# Varying a nanobody against ribonuclease VapC

The target was ribonuclease VapC from Sphingobacteriaceae.

Target sequence: MNIILVDTSVWVNFFKGNSTRSSLHLKQSLSNTLVATCPTIVQEVLQGVRLDQDFAKIKSMFDETMQLREDQYQLSIESAILYRKLRSVGVTIRKPNDCLIATYAIKNNLAVLHDDKDFDFIAANSELRIVKP

Starting nanobody: EVQLVESGGGLVQPGRSLTLSCAASGFTLSDHISGWYRQAPGKQRELVAAILDDETMYADSVKGRFTISRDNAKNSIYLQMNSLRPEDTALYYCAKFPSPDGDPVVGGLLKYWGQGTQVTVSS

A model of the two together, with the target as the first chain:
């Protein structure tokens, strides 16, 4: 069973109609792939939505995804450890939430589908797996 | 013309078994992930089990007790529920996953749901 965690960067491109390899991969795999989300991604996507009718529709879509649930305190600690490990090898992640998202993926043994190069750097230096469309 | 009809729900005692059925029409189940979801009162709908080809996935809360299966000839999926517990009480739905040909607007991402069948586990 194919299960992927879809990053905010892909959702944004998908809803804007920007055809990236990742947003196209998402569209093409909807019938044969379980889509996972996490609280961080839900917040990042929904906070950027301007119209209430779009907000309601996108929220309904997220309600139907496989929602990852973790102990938030423990997850925050593990995410900080990942960030510090990356910095120790010269990798500075510009968006700290990417480490949080990566930690959700690592803990659940899921690959991340992304349009954000920071995830490539995280994967090269951690247990994170990425989807290569 | 997409239709999903769940059946087989009922009132059962803890420790007993129940089999749910879902008959699909208007599309071919084997072309899509097929799944069972449940919604208990006051809770969000949650995935219980999913099947695609020979591969299955189960929520941790039901693993080892529930079995999903598919009969392609009858265009149907089933959920065998063993060792039922009161916390399994919920409205159970089967779902059709989105098609790749769907409109890229949010509506094309939503699953299609049946009306559900009630399972109540109590003494």
């Amino acid at each position: 069973m194919n299960i992927i965690l879809v990053d905010t960067s892909v959702w944004v491109n998908f809803f804007k109609g920007n055809s990236t390899r990742s947003s196209l991969h998402l569209k093409q795999s909807l019938s044969n792939t379980l889509v996972a989300t996490c609280p961080t991604i839900v917040q990042e996507v929904l906070q950027g939505v301007r119209l209430d009718q779009d907000f309601a529709k996108i929220k309904s879509m997220f309600d139907e995804t496989m929602q990852l649930r973790e102990d938030q305190y423990q997850l925050s600690i593990e995410s900080a450890i990942l960030y510090r490990k990356l910095r120790s090898v010269g990798v500075t992640i510009r968006k700290p939430n990417d480490c949080l998202i990566a930690t959700y993926a690592i803990k659940n043994n899921l690959a991340v589908l992304h349009d954000d190069k920071d995830f490539d750097f995280i994967a090269a230096n951690s247990e994170l797996r990425i989807v290569k469309p | 013309e997409v239709q999903l009809v769940e059946s087989g729900g009922g009132l059962v005692q803890p420790g007993r078994s129940l089999t749910l059925s879902c008959a699909a029409s208007g599309f071919t189940l084997s072309d899509h992930i097929s799944g069972w979801y449940r919604q208990a009162p006051g809770k969000q709908r949650e995935l219980v089990a999913a099947i695609l080809d020979d591969e299955t996935m189960y929520a941790d809360s039901v693993k080892g007790r529930f079995t999903i299966s598919r009969d392609n000839a009858k265009n149907s999926i089933y959920l065998q529920m063993n060792s039922l517990r009161p916390e399994d009480t919920a409205l159970y739905y089967c779902a059709k996953f989105p098609s790749p040909d769907g409109d890229p607007v949010v509506g094309g991402l939503l699953k299609y749901w049946g009306q559900g069948t009630q399972v109540t586990v109590s003494s």

All structures and binding effects described here were predicted by computation; none was measured.

## 1. Met57→Leu, Gly102→Asp and Pro104→Asp

Met57→Leu, Gly102→Asp and Pro104→Asp together gave a far better predicted binder. In CDR3, Gly102 had only grazed the target and Pro104 had made no lasting contact, whereas Asp102 and Asp104 formed salt bridges with target Lys27 and Lys57, respectively. In CDR2, Leu57 kept methionine's contact with target Met1 but lost Leu34 and Met66. Charge pairing plausibly drove the gain, though this variant could not separate the mutations. It became the incumbent, the best design so far and the base for further changes.

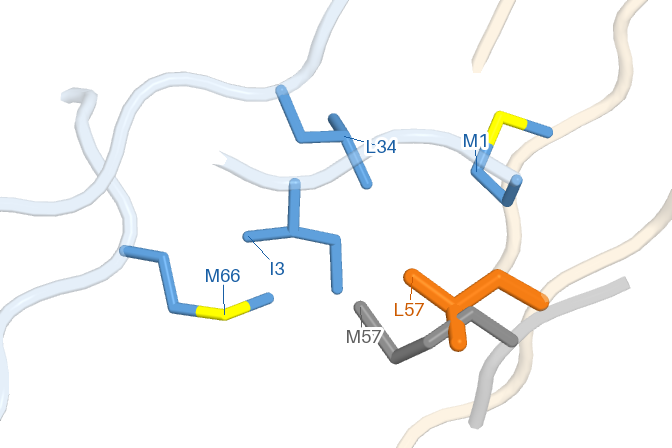
Met57→Leu, with the old side chain in gray, the new one in orange, and target Met1, Ile3, Leu34 and Met66 in blue. Each close-up shows one of several predicted models, with close polar atoms joined by dashes; the text goes by what most predictions agree on, which may be fewer bonds.

## 2. Pro98→Gly

For Pro98→Gly, the predicted consequence was much worse binding. Pro98, in CDR3, had rested against target Leu30; with glycine, the nanobody could not be placed reliably on the target. Proline restricts the backbone and glycine frees it, so the loop may have lost its shape. The incumbent stood.

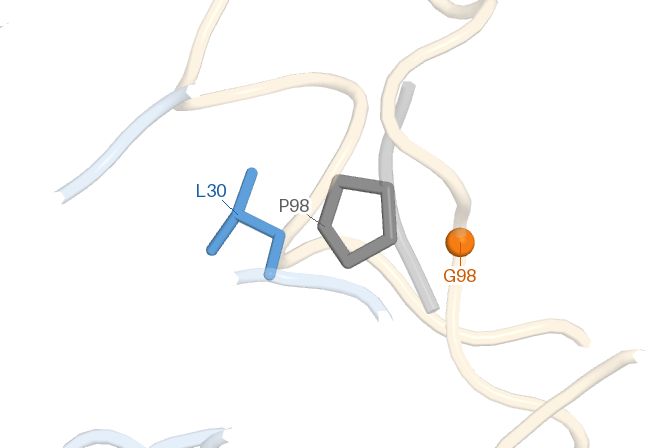
Pro98→Gly, shown with target Leu30.

## 3. Pro98→Ile

The Pro98→Ile variant was predicted to bind far worse than the incumbent. Isoleucine could in principle have replaced proline's nonpolar contact with target Leu30, yet again no dependable binding arrangement emerged. Both substitutions suggested that the proline ring's hold on the backbone mattered, and Pro98 stayed.

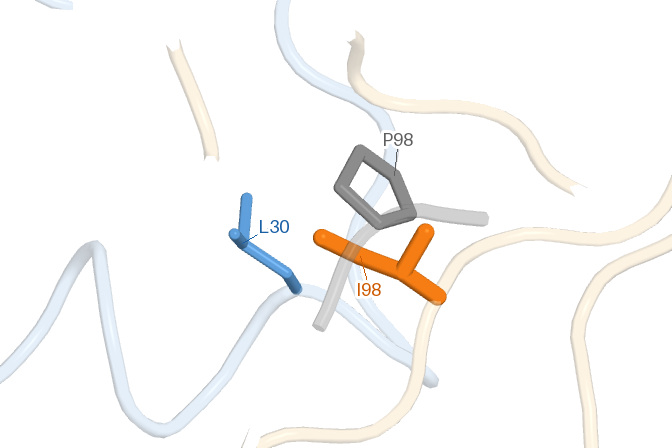
Pro98→Ile, shown with target Leu30.

## 4. Leu109→Met

In the Leu109→Met variant, the modelled interaction was preserved at about the same strength. Leu109, in CDR3, had nestled among target Trp11, Phe14, Phe15, Leu30 and Met61, and methionine reached all but Phe15. This hydrophobic patch apparently accepted either similarly sized nonpolar side chain. Leucine was retained.

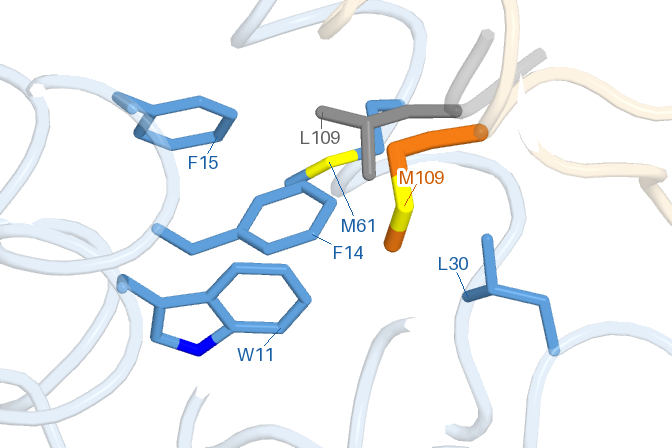
Leu109→Met among target Trp11, Phe14, Phe15, Leu30 and Met61.

## 5. Val106→Glu

Val106→Glu made a worse predicted binder. Val106, in CDR3, had touched target Phe15, Lys57 and Ile58; glutamate kept only Lys57. The salt bridges from binder Asp102 and Asp104 also disappeared. Despite the nearby lysine, a carboxylate probably suited this partly nonpolar site poorly, especially on an already acidic loop. Valine stayed.

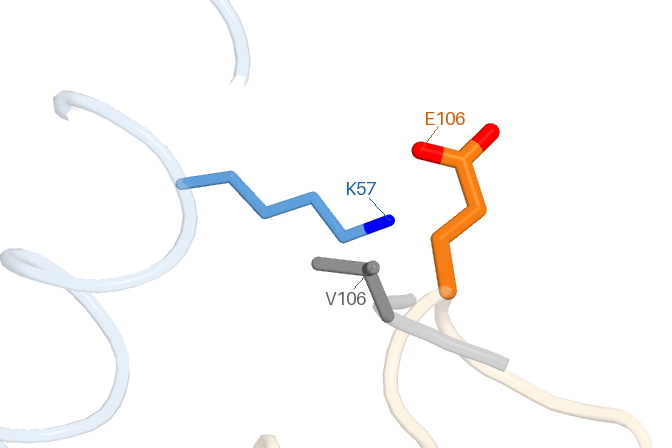
Val106→Glu beside target Lys57, with the old binder overlaid on the new pose.

## 6. Leu110→Gly

With Leu110→Gly, predicted binding worsened. Leu110, in CDR3, had lain against Ser60 and Met61 on a target helix, while glycine made no persistent contact. Binder Val105 and Leu109 picked up contacts, but Asp102 lost its bridge to target Lys27. Removing the side chain likely sacrificed useful packing, and the mutation was dropped.

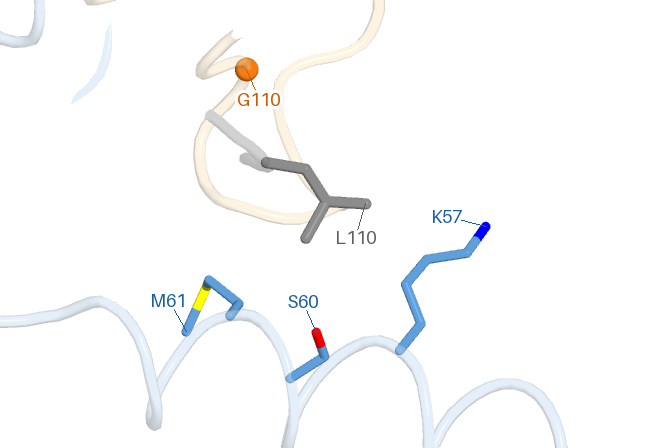
Leu110→Gly near target Lys57, Ser60 and Met61.

## 7. Leu52→Gly

The Leu52→Gly variant was computed to bind the target far worse. Leu52, in CDR2, had covered the target loop residues Met1 and Asn32. Glycine only brushed Met1, and binder Ile33 lost contact with target Leu34. Leucine seemed both to fill space and to support neighboring packing, and it was kept.

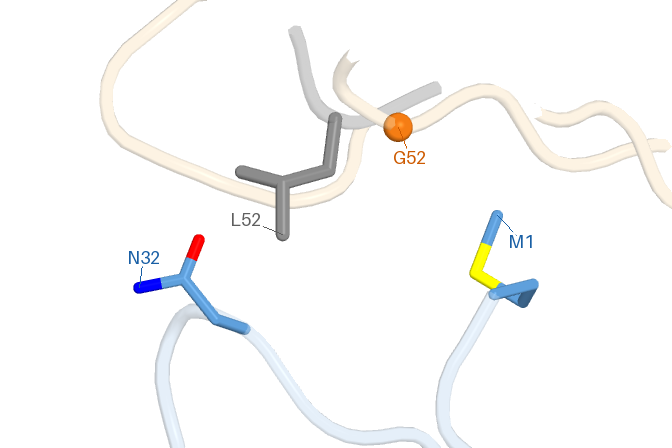
Leu52→Gly beside target Met1 and Asn32.

## 8. Asp102→Gly

In the Asp102→Gly variant, the predicted interaction was weakened. Restoring the starting glycine removed the salt bridge to target Lys27 and left this CDR3 position without a stable partner. The reversal isolated one mutation from the first variant and supported a contribution from Asp102, probably through its charge. The incumbent kept the aspartate.

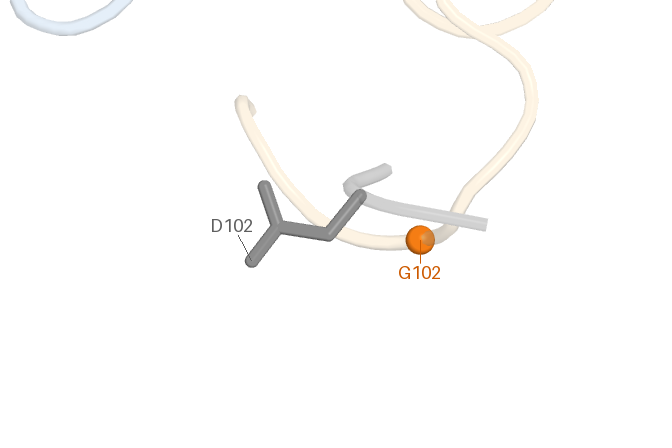
Asp102→Gly, with the old binder overlaid on the new pose and no target residue near enough to draw.

## 9. Gly107→Phe

Gly107→Phe produced a far worse predicted binder. Gly107, in CDR3, had made no regular contact, whereas phenylalanine reached target Phe15, Lys57 and Ile58. New hydrogen bonds to target Glu64 appeared elsewhere, but binder Asp102 and Asp104 lost their salt bridges. The bulky ring may have forced the loop into a less favorable shape, at a cost the added contacts could not repay. Glycine remained.

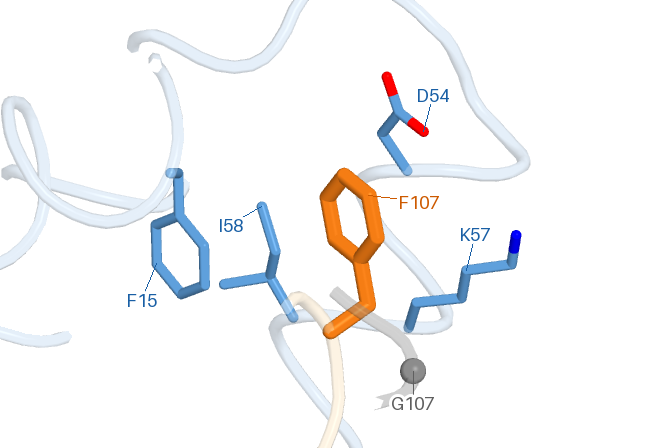
Gly107→Phe with target Phe15, Asp54, Lys57 and Ile58.

## 10. Leu52→Trp

For Leu52→Trp, the computed consequence was a large loss of binding. Tryptophan touched target Met1 and Asn32, just as leucine had. Elsewhere, however, binder Leu57, Pro100 and Asp104 lost their respective target partners Met1, Lys27 and Lys57. Alongside the glycine result, this suggested a site suited to a medium-sized side chain. The incumbent was unchanged.

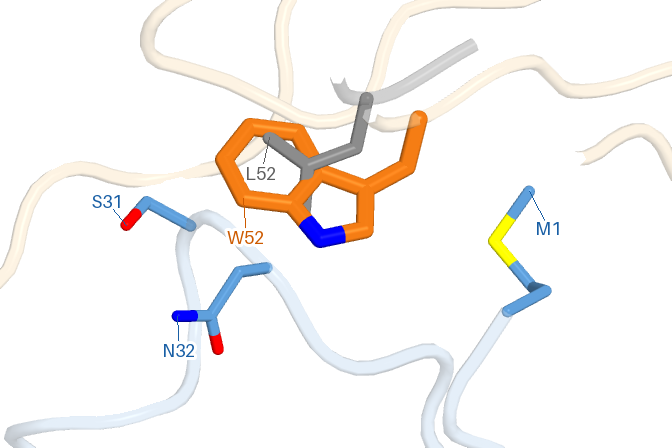
Leu52→Trp near target Met1, Ser31 and Asn32.

## 11. Leu110→Trp

The Leu110→Trp variant was predicted to bind much worse. Tryptophan gave up leucine's contacts with target Ser60 and Met61 and lay against Glu64, hydrogen-bonding to it through its own backbone. Binder Leu57 lost target Met1, and the Asp102 salt bridge broke. The ring was probably too large for leucine's place on the helix, as glycine had been too small. Leu110 stayed.

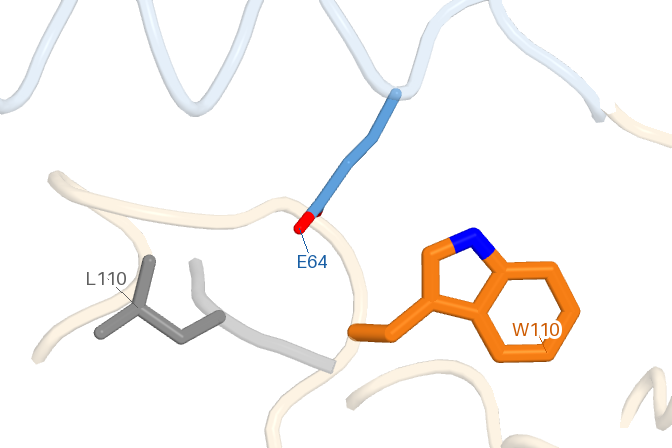
Leu110→Trp beside target Glu64, with the old binder overlaid on the new pose.

## 12. Leu57→Tyr

In the Leu57→Tyr variant, the modelled interaction was strengthened. This CDR2 leucine had reached only target Met1, while tyrosine spanned Met1, Met66 and the strand residues Ile3 and Leu34. Its broad ring likely covered this hydrophobic surface more fully. Although binder Pro98 loosened its contact with target Leu30, the variant became the incumbent.

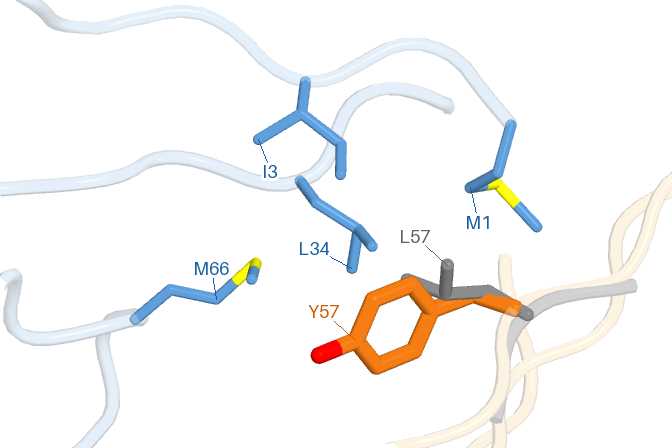
Leu57→Tyr with target Met1, Ile3, Leu34 and Met66.

## 13. Tyr57→Ile

Tyr57→Ile gave a worse predicted binder. Of tyrosine's target partners, isoleucine retained only Met1, and binder Leu47 also lost target Leu34. Added contacts from binder Phe97 and Pro98 did not compensate. With leucine and isoleucine both falling short, reach and shape seemed to matter beyond hydrophobicity alone. Tyr57 was kept.

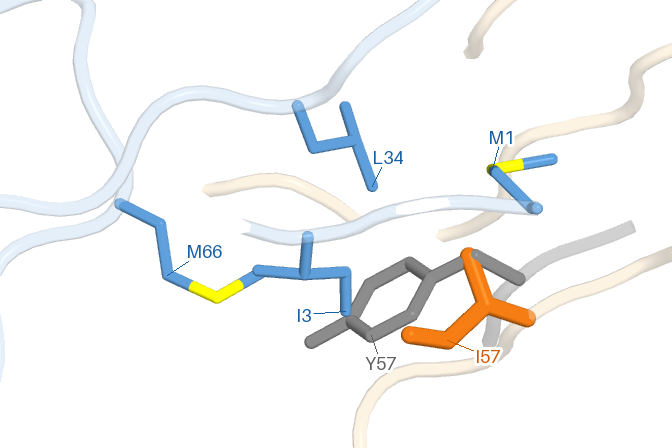
Tyr57→Ile with target Met1, Ile3, Leu34 and Met66.

## 14. Leu52→Ile, Pro98→Val and Pro100→Tyr

With Leu52→Ile, Pro98→Val and Pro100→Tyr combined, predicted binding worsened sharply. In the incumbent, Leu52 had contacted target Met1 and Asn32, Pro98 had skimmed target Leu30 and Ser31, and Pro100 had met target Lys27. The variant yielded no trustworthy complex for comparison. Losing Pro98 was a plausible cause, given its earlier substitutions, but no single mutation could be blamed. None was carried forward.

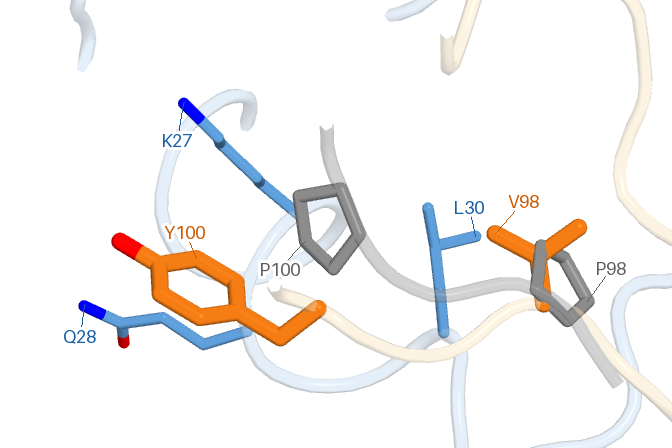
Pro100→Tyr and Pro98→Val near target Lys27, Gln28 and Leu30.

## 15. His32→Ser

The His32→Ser variant was predicted to bind the target better. Both residues, in CDR1, touched target Ser31, so the local contact did not explain the gain. Binder Pro100 shifted from target Lys27 to Ser31, and binder Lys111 gained a salt bridge with target Glu64. Meanwhile, binder Leu52 lost target Met1, and Asp102 lost its bridge to target Lys27. The smaller side chain may have let the nanobody settle differently. Ser32 was carried forward.

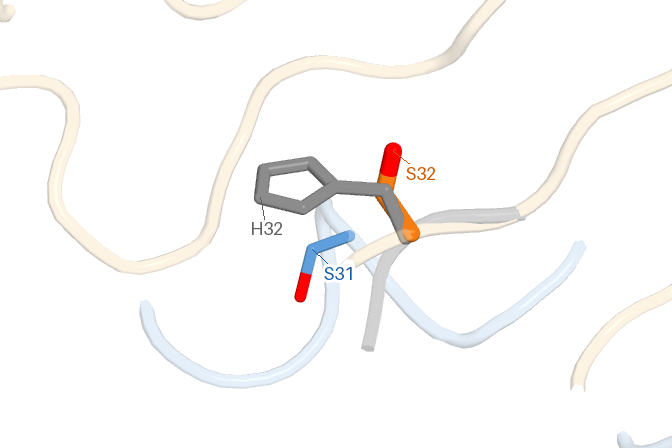
His32→Ser beside target Ser31.

## What the predictions favored

The best design overall carried His32→Ser, Met57→Tyr, Gly102→Asp and Pro104→Asp. Its interface was confidently modelled, and it was predicted to bind far better than the start.

Final nanobody: EVQLVESGGGLVQPGRSLTLSCAASGFTLSDSISGWYRQAPGKQRELVAAILDDETYYADSVKGRFTISRDNAKNSIYLQMNSLRPEDTALYYCAKFPSPDDDDVVGGLLKYWGQGTQVTVSS

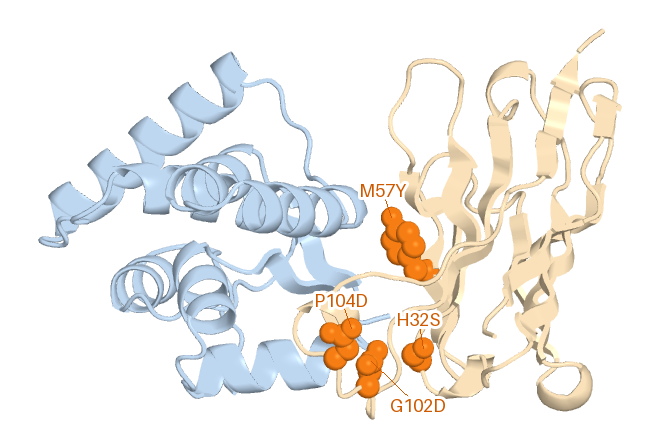
The final complex, with the target pale blue, the binder pale orange, and side chains that differ from the start as orange spheres.

The predictions favored covering two hydrophobic areas. One, formed by target Met1, Ile3, Leu34 and Met66, suited a broad aromatic side chain at binder position 57, accompanied by Ile33, Leu47 and Phe97, with medium-sized Leu52 nearby. The other, around target Phe14, Phe15, Leu30 and Met61, accepted leucine or methionine at binder position 109, flanked by nonpolar Val106 and Leu110.

Among polar residues, serine was preferred to histidine at binder position 32. Binder Lys111 and Trp113 hydrogen-bonded to target Glu64, though neither was varied. Aspartate was favored over glycine at binder position 102 when tested, but neither its salt bridge nor that of Asp104 persisted in the final model.

The predictions argued against replacing binder Pro98, putting glutamate at 106 or phenylalanine at 107, and using glycine or tryptophan at 52 or 110.